Nanobody substitutions against a Desulfobulbus Hpt domain

The binder covers a mostly helical surface of an Hpt domain-containing protein from Desulfobulbus sp., where aromatic and aliphatic side chains lie among polar and charged ones. All structures and outcomes here are computed, and none is confirmed by experiment.

Target sequence: MKGQTYRQTIRDHLASAYLLTEEKIDAVLPAFLDTLLAHMLRLEKNLADNDLEQLAKSGHVLKGALLNLGLHELADMAHAIEQCCATPATVPELPQQVSRLRTEIASFTRQAPRRTKQR

Starting nanobody: QVQLQESGGGLVQAGGSLRLSCTASGRTSSINSMGWFRQAPGKEREFVATVLWSYDVTDYADSVKGRFTISRDNAKNTVYLQMNSLKPEDTAVYYCAASSLFFFSSPSEPDYWGQGTQVTVSS

The predicted pose of the binder on its target:
């Protein structure tokens, strides 16, 4: 349910902000979602490596990608992660913040490989 | 570290055409979009066109729709701006831009910039 709401928000944004037709949105949306997930996985890797500089950069990139798709609430979450990287007292909050953002992004992205039938 | 090199600017009569090129080099795997901005004397840098790196999805400023076409050749890491029906108001320095964003529309959004190429449209 929440994932359906996010996908509809993205579609509405692409249609209104970029004047894309439904056909074009259908064609590009899977690639946009795959790219968004790749940014999310990069964020998680940088957290696991304890690389705060790269974590902040990946948070910034993820924020921009989310804004491009019209997902402002999620972009705020990515921004908060970016800000935590710059604020030593809040660094211990990063694992929970990253996990919450991953949960939201997972609700509307395709994470597992999909078997594609040849022919 | 991405470097952008523009070419193709010049002087052209009103109604004429020019084609700009921009080639990206370096760590281009982080780029999702490329495009063009322009800056006329005494004006702020303004968005012209953008294209997704991997897909034929484009966006244009209203002032150039129908006259300019952006395209890409990913094998050459190159984007092109075909500018037709040029007007004196199109006179500006044109800057190539690249971003990790899917689209951009303001000068604060690109991560990388070229040095710019002058386009002058005479009446």
């Amino acid at each position: 349910m929440k994932g359906q709401t996010y996908r509809q928000t993205i579609r509405d944004h692409l249609a209104s902000a970029y004047l894309l037709t439904e056909e074009k949105i259908d064609a590009v949306l899977p690639a946009f979602l795959d790219t968004l997930l790749a940014h999310m996985l990069r964020l998680e890797k940088n957290l696991a490596d304890n690389d705060l500089e790269q974590l902040a950069k990946s948070g910034h990139v993820l924020k921009g990608a989310l804004l491009n798709l019209g997902l402002h609430e999620l972009a705020d979450m990515a921004h908060a992660i970016e800000q935590c990287c710059a604020t030593p007292a809040t660094v211990p909050e990063l694992p929970q913040q990253v996990s919450r953002l991953r949960t939201e992004i997972a609700s509307f992205t395709r994470q597992a490989p999909r078997r594609t039938k040849q022919r | 570290q991405v470097q952008l090199q523009e070419s193709g600017g010049g002087l052209v009569q009103a109604g004429g055409s020019l084609r700009l090129s921009c080639t990206a080099s370096g760590r281009t795997s982080s780029i999702n979009s490329m495009g063009w901005f322009r800056q006329a004397p005494g004006k702020e840098r303004e968005f012209v066109a953008t294209v997704l790196w991997s897909y034929d999805v484009t966006d244009y400023a209203d002032s150039v729709k129908g006259r300019f076409t952006i395209s890409r050749d990913n094998a050459k890491n190159t984007v092109y701006l075909q500018m037709n029906s040029l007007k004196p108001e199109d006179t500006a320095v044109y800057y190539c831009a690249a971003s990790s964003l899917f689209f951009f529309s303001s000068p604060s959004e690109p991560d990388y910039w070229g040095q710019g190429t002058q386009v002058t449209v005479s009446s």

Numbering runs sequentially along each chain and follows no antibody scheme. Substitutions are always in the binder. Each design is built on and compared with the reference, the best design so far. Initially that is the starting nanobody, which has no reliable placement on the target.

Design 1 combines S54Y+V57I in CDR2 with F103L in CDR3 and ranks worse. Neither it nor the reference docks convincingly, so contacts cannot explain the difference.

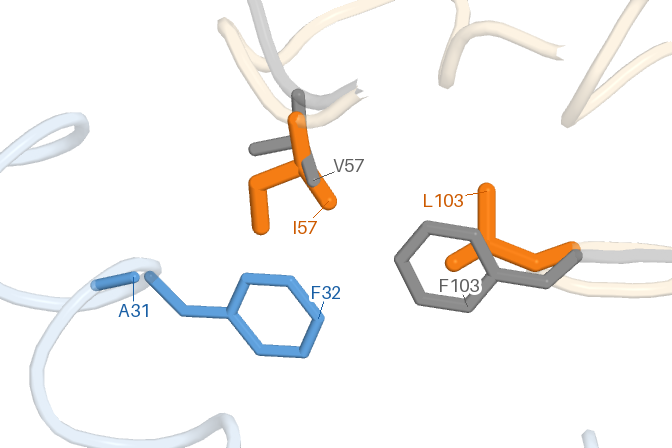
V57I and F103L near target Ala31 and Phe32, with old side chains gray, new ones orange and target residues blue. Throughout, dashed lines are the polar contacts of just the one model drawn; a bond that most other predictions lack is treated as absent in the text.

Design 2, L52I+D56G+L101R in the same loops, is predicted to bind worse. It removes a negative charge and adds a positive one, but the placement remains uncertain and offers no structural explanation.

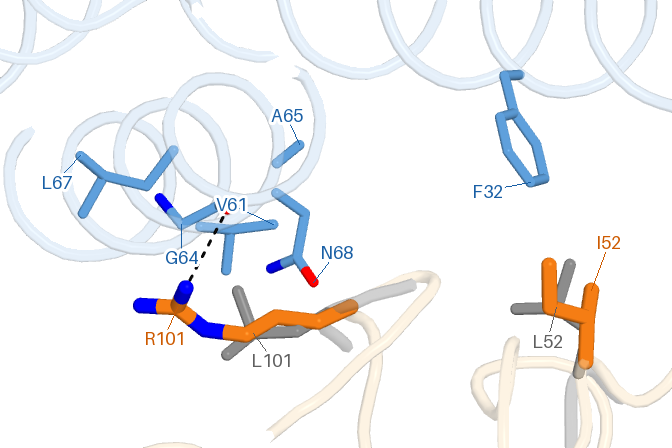
L101R and L52I with target Phe32, Ala65 and Asn68.

Design 3, L52F+Y55H+L101R, greatly increases predicted affinity, and a defined interface appears. In CDR2, Phe52 rests against target Ala31, Phe32 and Thr35, while His55 meets target Ala31, Asp34 and Thr35, hydrogen bonding to the threonine. In CDR3, Arg101 lies against target Tyr18. A broad aromatic ring at 52 plausibly suits this largely nonpolar patch, although no substitution is isolated. Arg101 does not suffice alongside the other changes of design 2. Design 3 becomes the reference.

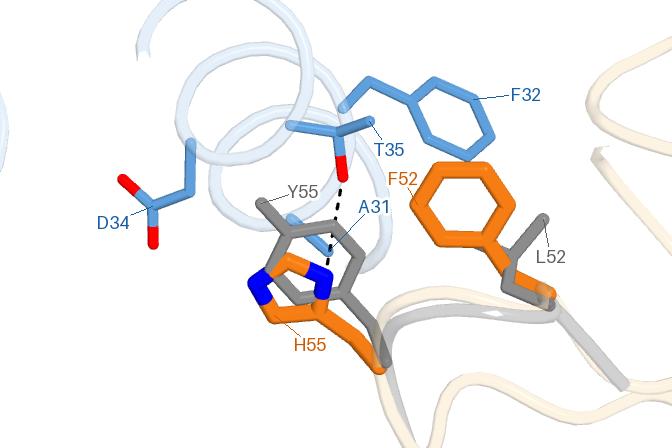
Y55H and L52F beside target Ala31, Phe32, Asp34 and Thr35.

With S54Q+R101H+F102I, design 4 ranks far worse and has no dependable pose. In the reference, binder Ser54 touches target Thr35 and binder Arg101 touches target Tyr18. Binder Phe102 sits among target Phe32, Ala65, Asn68 and Leu69, with a backbone hydrogen bond to Asn68. A smaller, branched isoleucine may fill that space poorly.

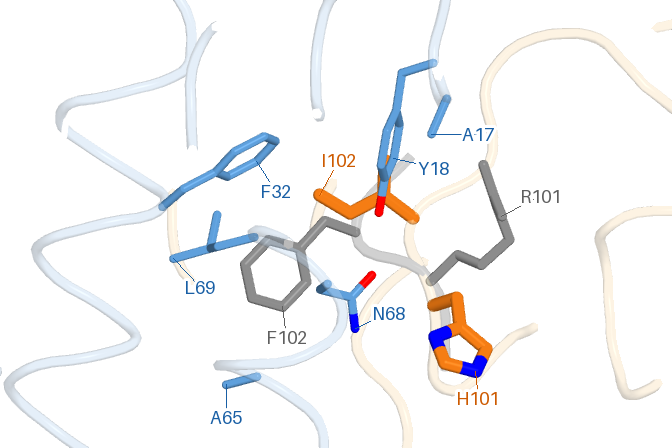
F102I and R101H with target Tyr18, Phe32 and Asn68.

Predicted binding is much weaker for design 5, S29Q+N32S+F52L, and its placement is unresolved. The original CDR1 residues only graze the target, Ser29 at Val61 and Asn32 at His39 and Asn68. Losing the binder's Phe52 ring from target Ala31, Phe32 and Thr35 therefore seems the likelier cause.

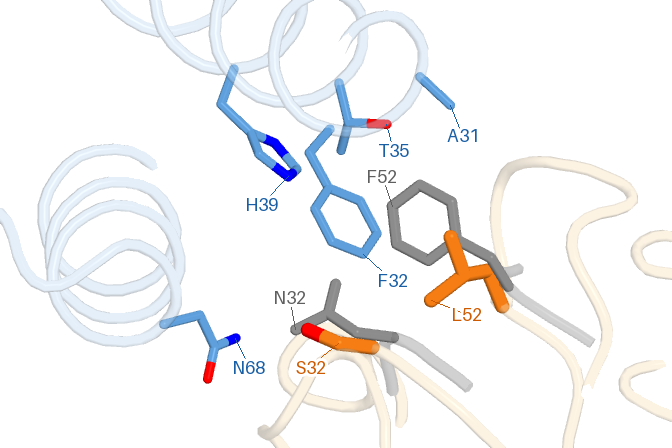
F52L and N32S near target Phe32, Thr35 and His39.

Design 6 alters CDR3 with R101L+F102D+F103W, a set predicted to be very harmful. No clear binding mode survives. Aspartate would bring a charge into the mostly nonpolar site of binder Phe102, and tryptophan may crowd the place where binder Phe103 meets target Tyr18 and Lys24.

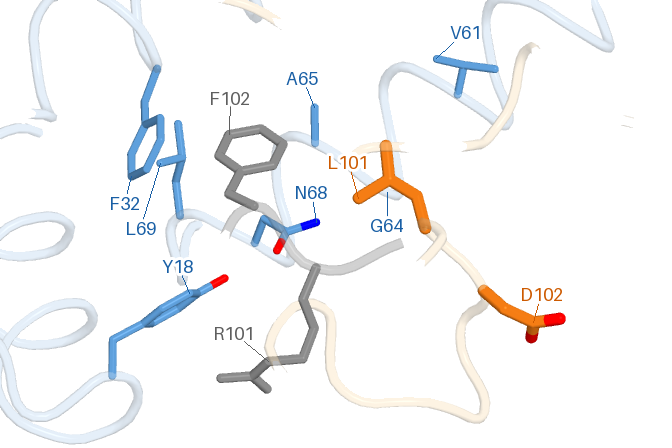
F102D and R101L with target Tyr18, Phe32 and Leu69.

In design 7, D59N+S100R+F102L, predicted affinity decreases sharply and docking becomes uncertain. Neutral asparagine cannot keep the salt bridge from CDR2 Asp59 to target Lys24. A bulky arginine may disturb the backbone hydrogen bond from binder Ser100 to target Asn68, and position 102 loses its ring. Any of these could contribute.

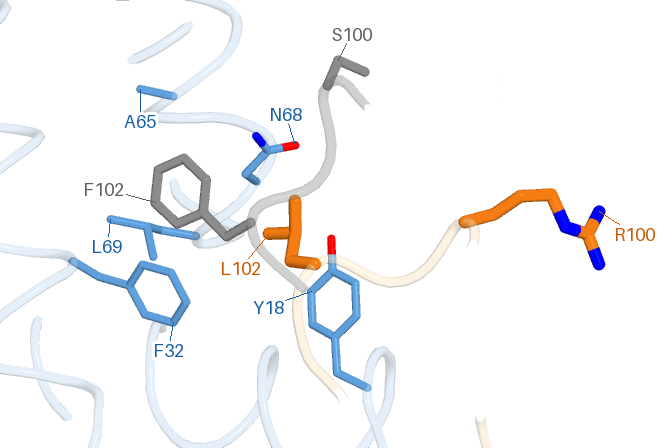
F102L and S100R near target Phe32, Ala65 and Asn68.

Design 8, V57I+F103L+S106R, is predicted to bind far better. Binder Ile57 keeps valine's contact with target Val28 and also reaches Ala31. Binder Leu103 stays on target Tyr18 but exchanges Lys24 for Phe32, a more hydrophobic partner. In CDR3, Arg106 hydrogen bonds to the backbone of target Ala17, where serine had no lasting contact, and Phe102 gains a backbone hydrogen bond to target Tyr18.

Closer nonpolar fit and added polar anchoring may both help. V57I+F103L also occurs in design 1, so its value probably depends on the accompanying residues. All three substitutions enter the reference.

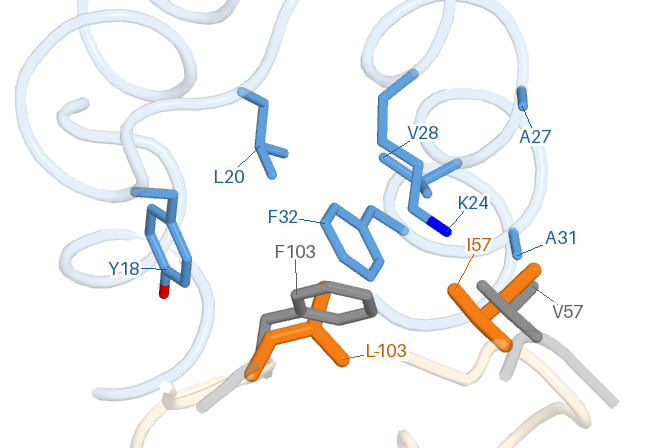
F103L and V57I with target Tyr18, Val28, Ala31 and Phe32.

Design 9 carries R101Y+L103I+R106L and ranks far worse, with no trustworthy pose. Both replaced arginines donate hydrogen bonds to the backbone of target Ala17 in the reference, so their removal may release that edge of CDR3. Isoleucine branches nearer the backbone than leucine and may also fit target Tyr18 and Phe32 less well.

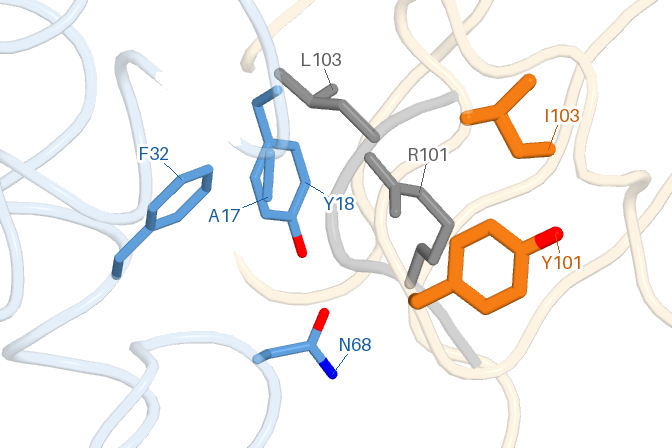
R101Y and L103I beside target Ala17, Tyr18 and Phe32.

For design 10, S54Y+T58R+P110A, predicted binding is stronger. Binder Tyr54 retains serine's contact with target Thr35 and extends to His39. Arg58 in CDR2 gives up threonine's backbone hydrogen bond to target Lys24, while CDR3 position 110 has no persistent contact before or after. Elsewhere, binder Ile57 reaches target Phe32, binder Leu103 reaches target Leu20, and binder Asp59 regains its salt bridge to target Lys24, although binder Phe52 leaves target Ala31.

The tyrosine's longer reach is a plausible contributor, but it is not tested alone and also appears in the lower-ranking design 1. Design 10 is now the reference.

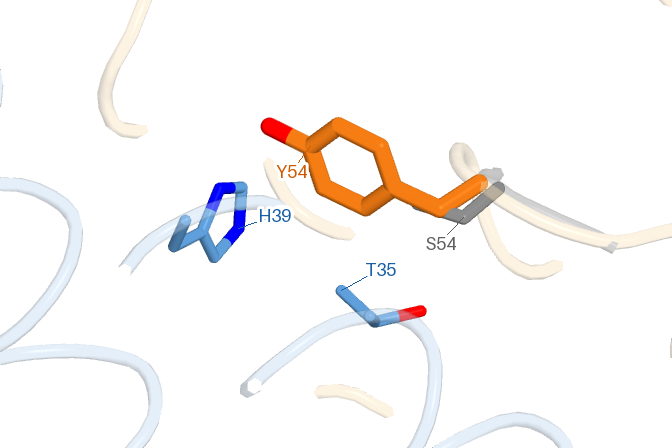
S54Y beside target Thr35 and His39.

Design 11 shrinks CDR2 side chains with F52I+Y54N+I57V, and predicted affinity decreases greatly. Position 52 loses target Thr35, position 57 loses target Phe32, and position 54 leaves target His39 and only brushes Thr35. The binder shifts, and its Leu103 parts from target Leu20. A new hydrogen bond from binder Asn32 to target His39 and a contact from binder Phe102 to target Thr35 apparently cannot offset the thinner packing.

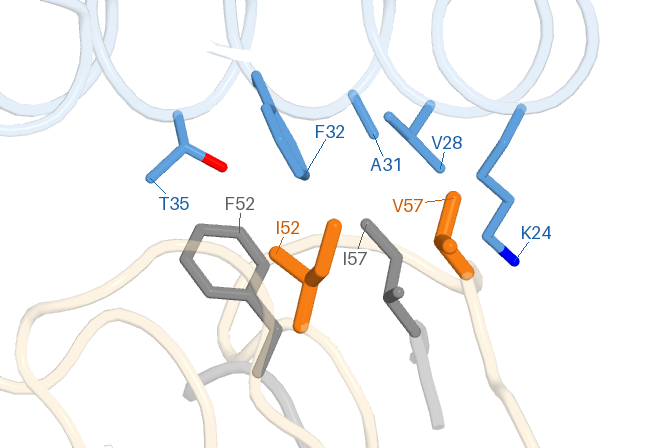
I57V and F52I with target Val28, Ala31, Phe32 and Thr35.

Design 12, I31P+F52I+H55Y, is predicted to bind much worse and cannot be placed reliably. Binder Ile31 has no stable target contact, though proline could distort CDR1. The binder's Phe52 ring is again removed, and tyrosine may be too large where binder His55 meets target Ala31.

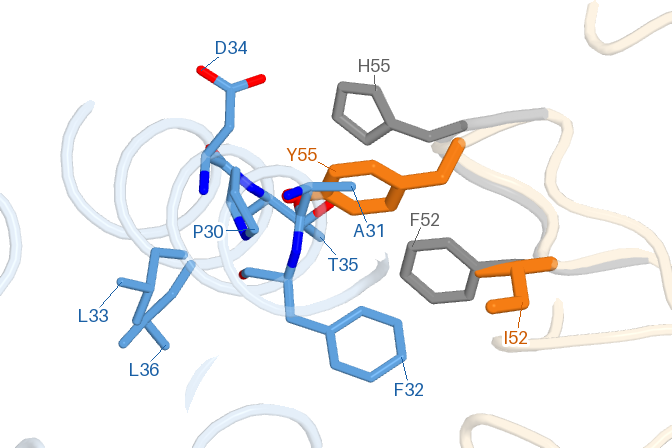
H55Y and F52I near target Ala31, Phe32 and Thr35.

The H55D+R101A+F102M set in design 13 is predicted to be strongly harmful, leaving the pose undefined. Alanine cannot reproduce the reach of binder Arg101 to target Ala17 and Tyr18, and flexible methionine lacks phenylalanine's flat face. Aspartate at 55 might also be repelled by target Asp34.

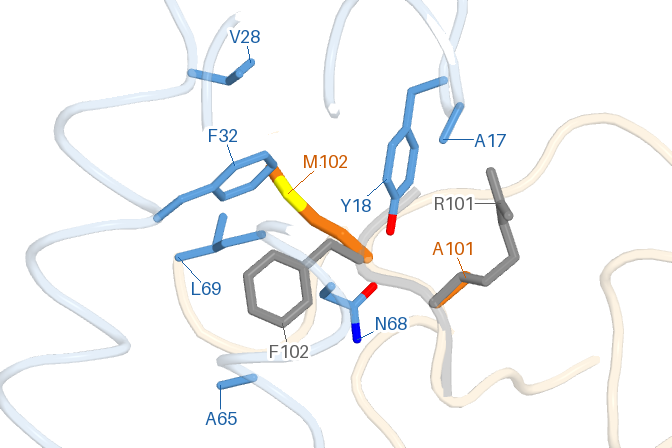
F102M and R101A with target Ala17, Tyr18, Phe32 and Asn68.

Design 14, F52L+R101S+F102L, ranks far worse and finds no convincing orientation. Both replaced phenylalanines contact target Phe32 in the reference. Leucine preserves their hydrophobic character, which suggests that ring shape matters, but the simultaneous loss of binder Arg101 prevents a firm conclusion.

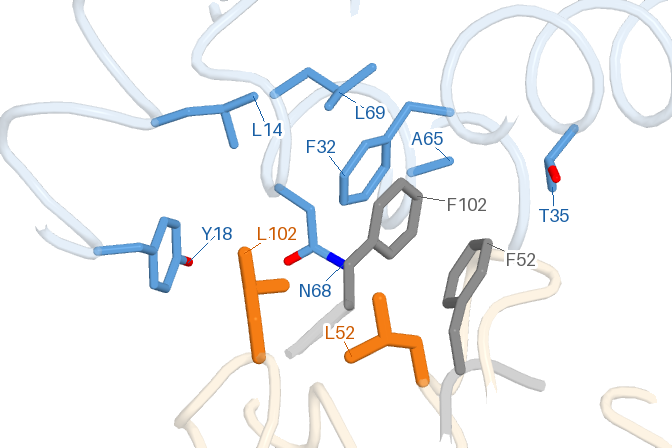
F102L and F52L around target Phe32, Thr35 and Leu69.

With H55Y+S100T+R101K in design 15, predicted binding is far weaker and the placement doubtful, despite fairly conservative chemistry. Lysine keeps the charge but lacks arginine's flat guanidinium group, which may matter at target Ala17 and Tyr18. Added bulk at 100, beside target Asn68, or at 55, beside target Ala31, could equally be responsible.

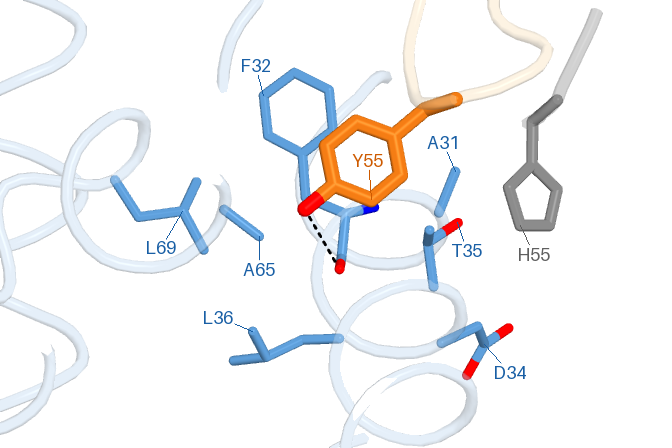
H55Y near target Ala31, Asp34 and Thr35.

Design 16, S100F+F102S+L103Y, is predicted to bind far worse, without a settled pose. Serine would leave the site of binder Phe102 largely empty. The new rings on either side apparently cannot stand in for it, and may crowd target Asn68 or the patch formed by Tyr18, Leu20 and Phe32.

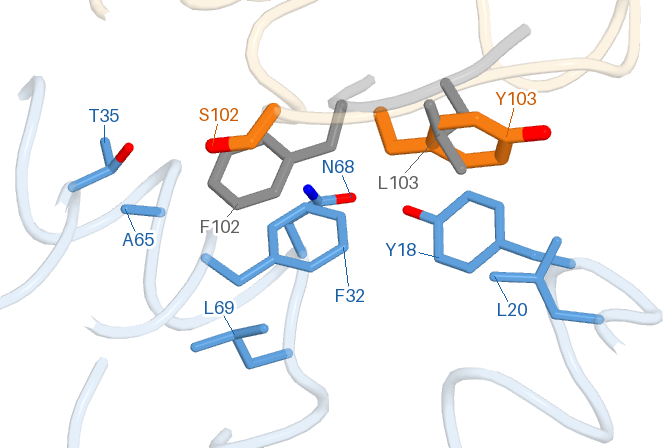
F102S and L103Y with target Tyr18, Leu20, Phe32 and Asn68.

Predicted affinity decreases steeply in design 17, S29R+N32H+F102Y. Binder Arg29 trades serine's faint contact with target Val61 for a hydrogen bond to target Gln54, but lies against the like-charged target Arg42. Binder His32 hydrogen bonds to target His39 and touches Ala65. Binder Tyr102 keeps phenylalanine's packing partners but loses the backbone hydrogen bond to target Tyr18. The salt bridge to target Lys24 and the bond from binder Arg101 to target Ala17 also disappear. Charge repulsion or a poorly accommodated tyrosine hydroxyl may outweigh the new contacts.

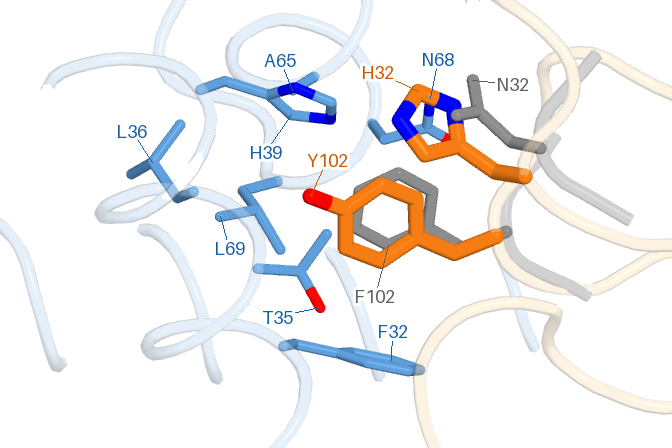
F102Y and N32H with target Phe32, His39, Ala65 and Asn68.

Design 10 is the best overall, ranking far better than the start and having a confidently predicted interface. It carries L52F+S54Y+Y55H+V57I+T58R+L101R+F103L+S106R+P110A.

Final nanobody: QVQLQESGGGLVQAGGSLRLSCTASGRTSSINSMGWFRQAPGKEREFVATVFWYHDIRDYADSVKGRFTISRDNAKNTVYLQMNSLKPEDTAVYYCAASSRFLFSRPSEADYWGQGTQVTVSS

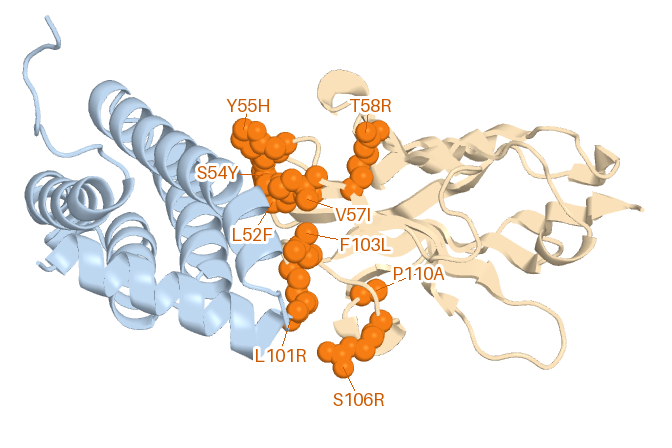
The final complex, with the target pale blue, the binder pale orange and side chains that differ from the start shown as orange spheres.

The predictions favor a binder that surrounds target Phe32 with hydrophobic side chains from CDR2 and CDR3, although individual preferences are inferred from grouped substitutions. In CDR2, that means phenylalanine at 52 over target Phe32 and Thr35, and isoleucine at 57 across target Val28, Ala31 and Phe32. Around them, tyrosine at 54 reaches target His39, histidine at 55 covers target Ala31, and aspartate at 59 pairs with target Lys24.

In CDR3, the predictions favor phenylalanine at 102 among target Phe32, Ala65, Asn68 and Leu69, and leucine at 103 against target Tyr18, Leu20 and Phe32. A small serine at 100 suits the backbone bond to target Asn68, and arginine at 101 serves both target Tyr18 and the Ala17 backbone. They disfavor smaller side chains across the CDR2 patch, extra bulk at 100, loss of binder Arg101 and possibly positive charge near target Arg42. Every design that replaces binder Phe52 or Phe102 ranks far worse, even when the replacement is hydrophobic.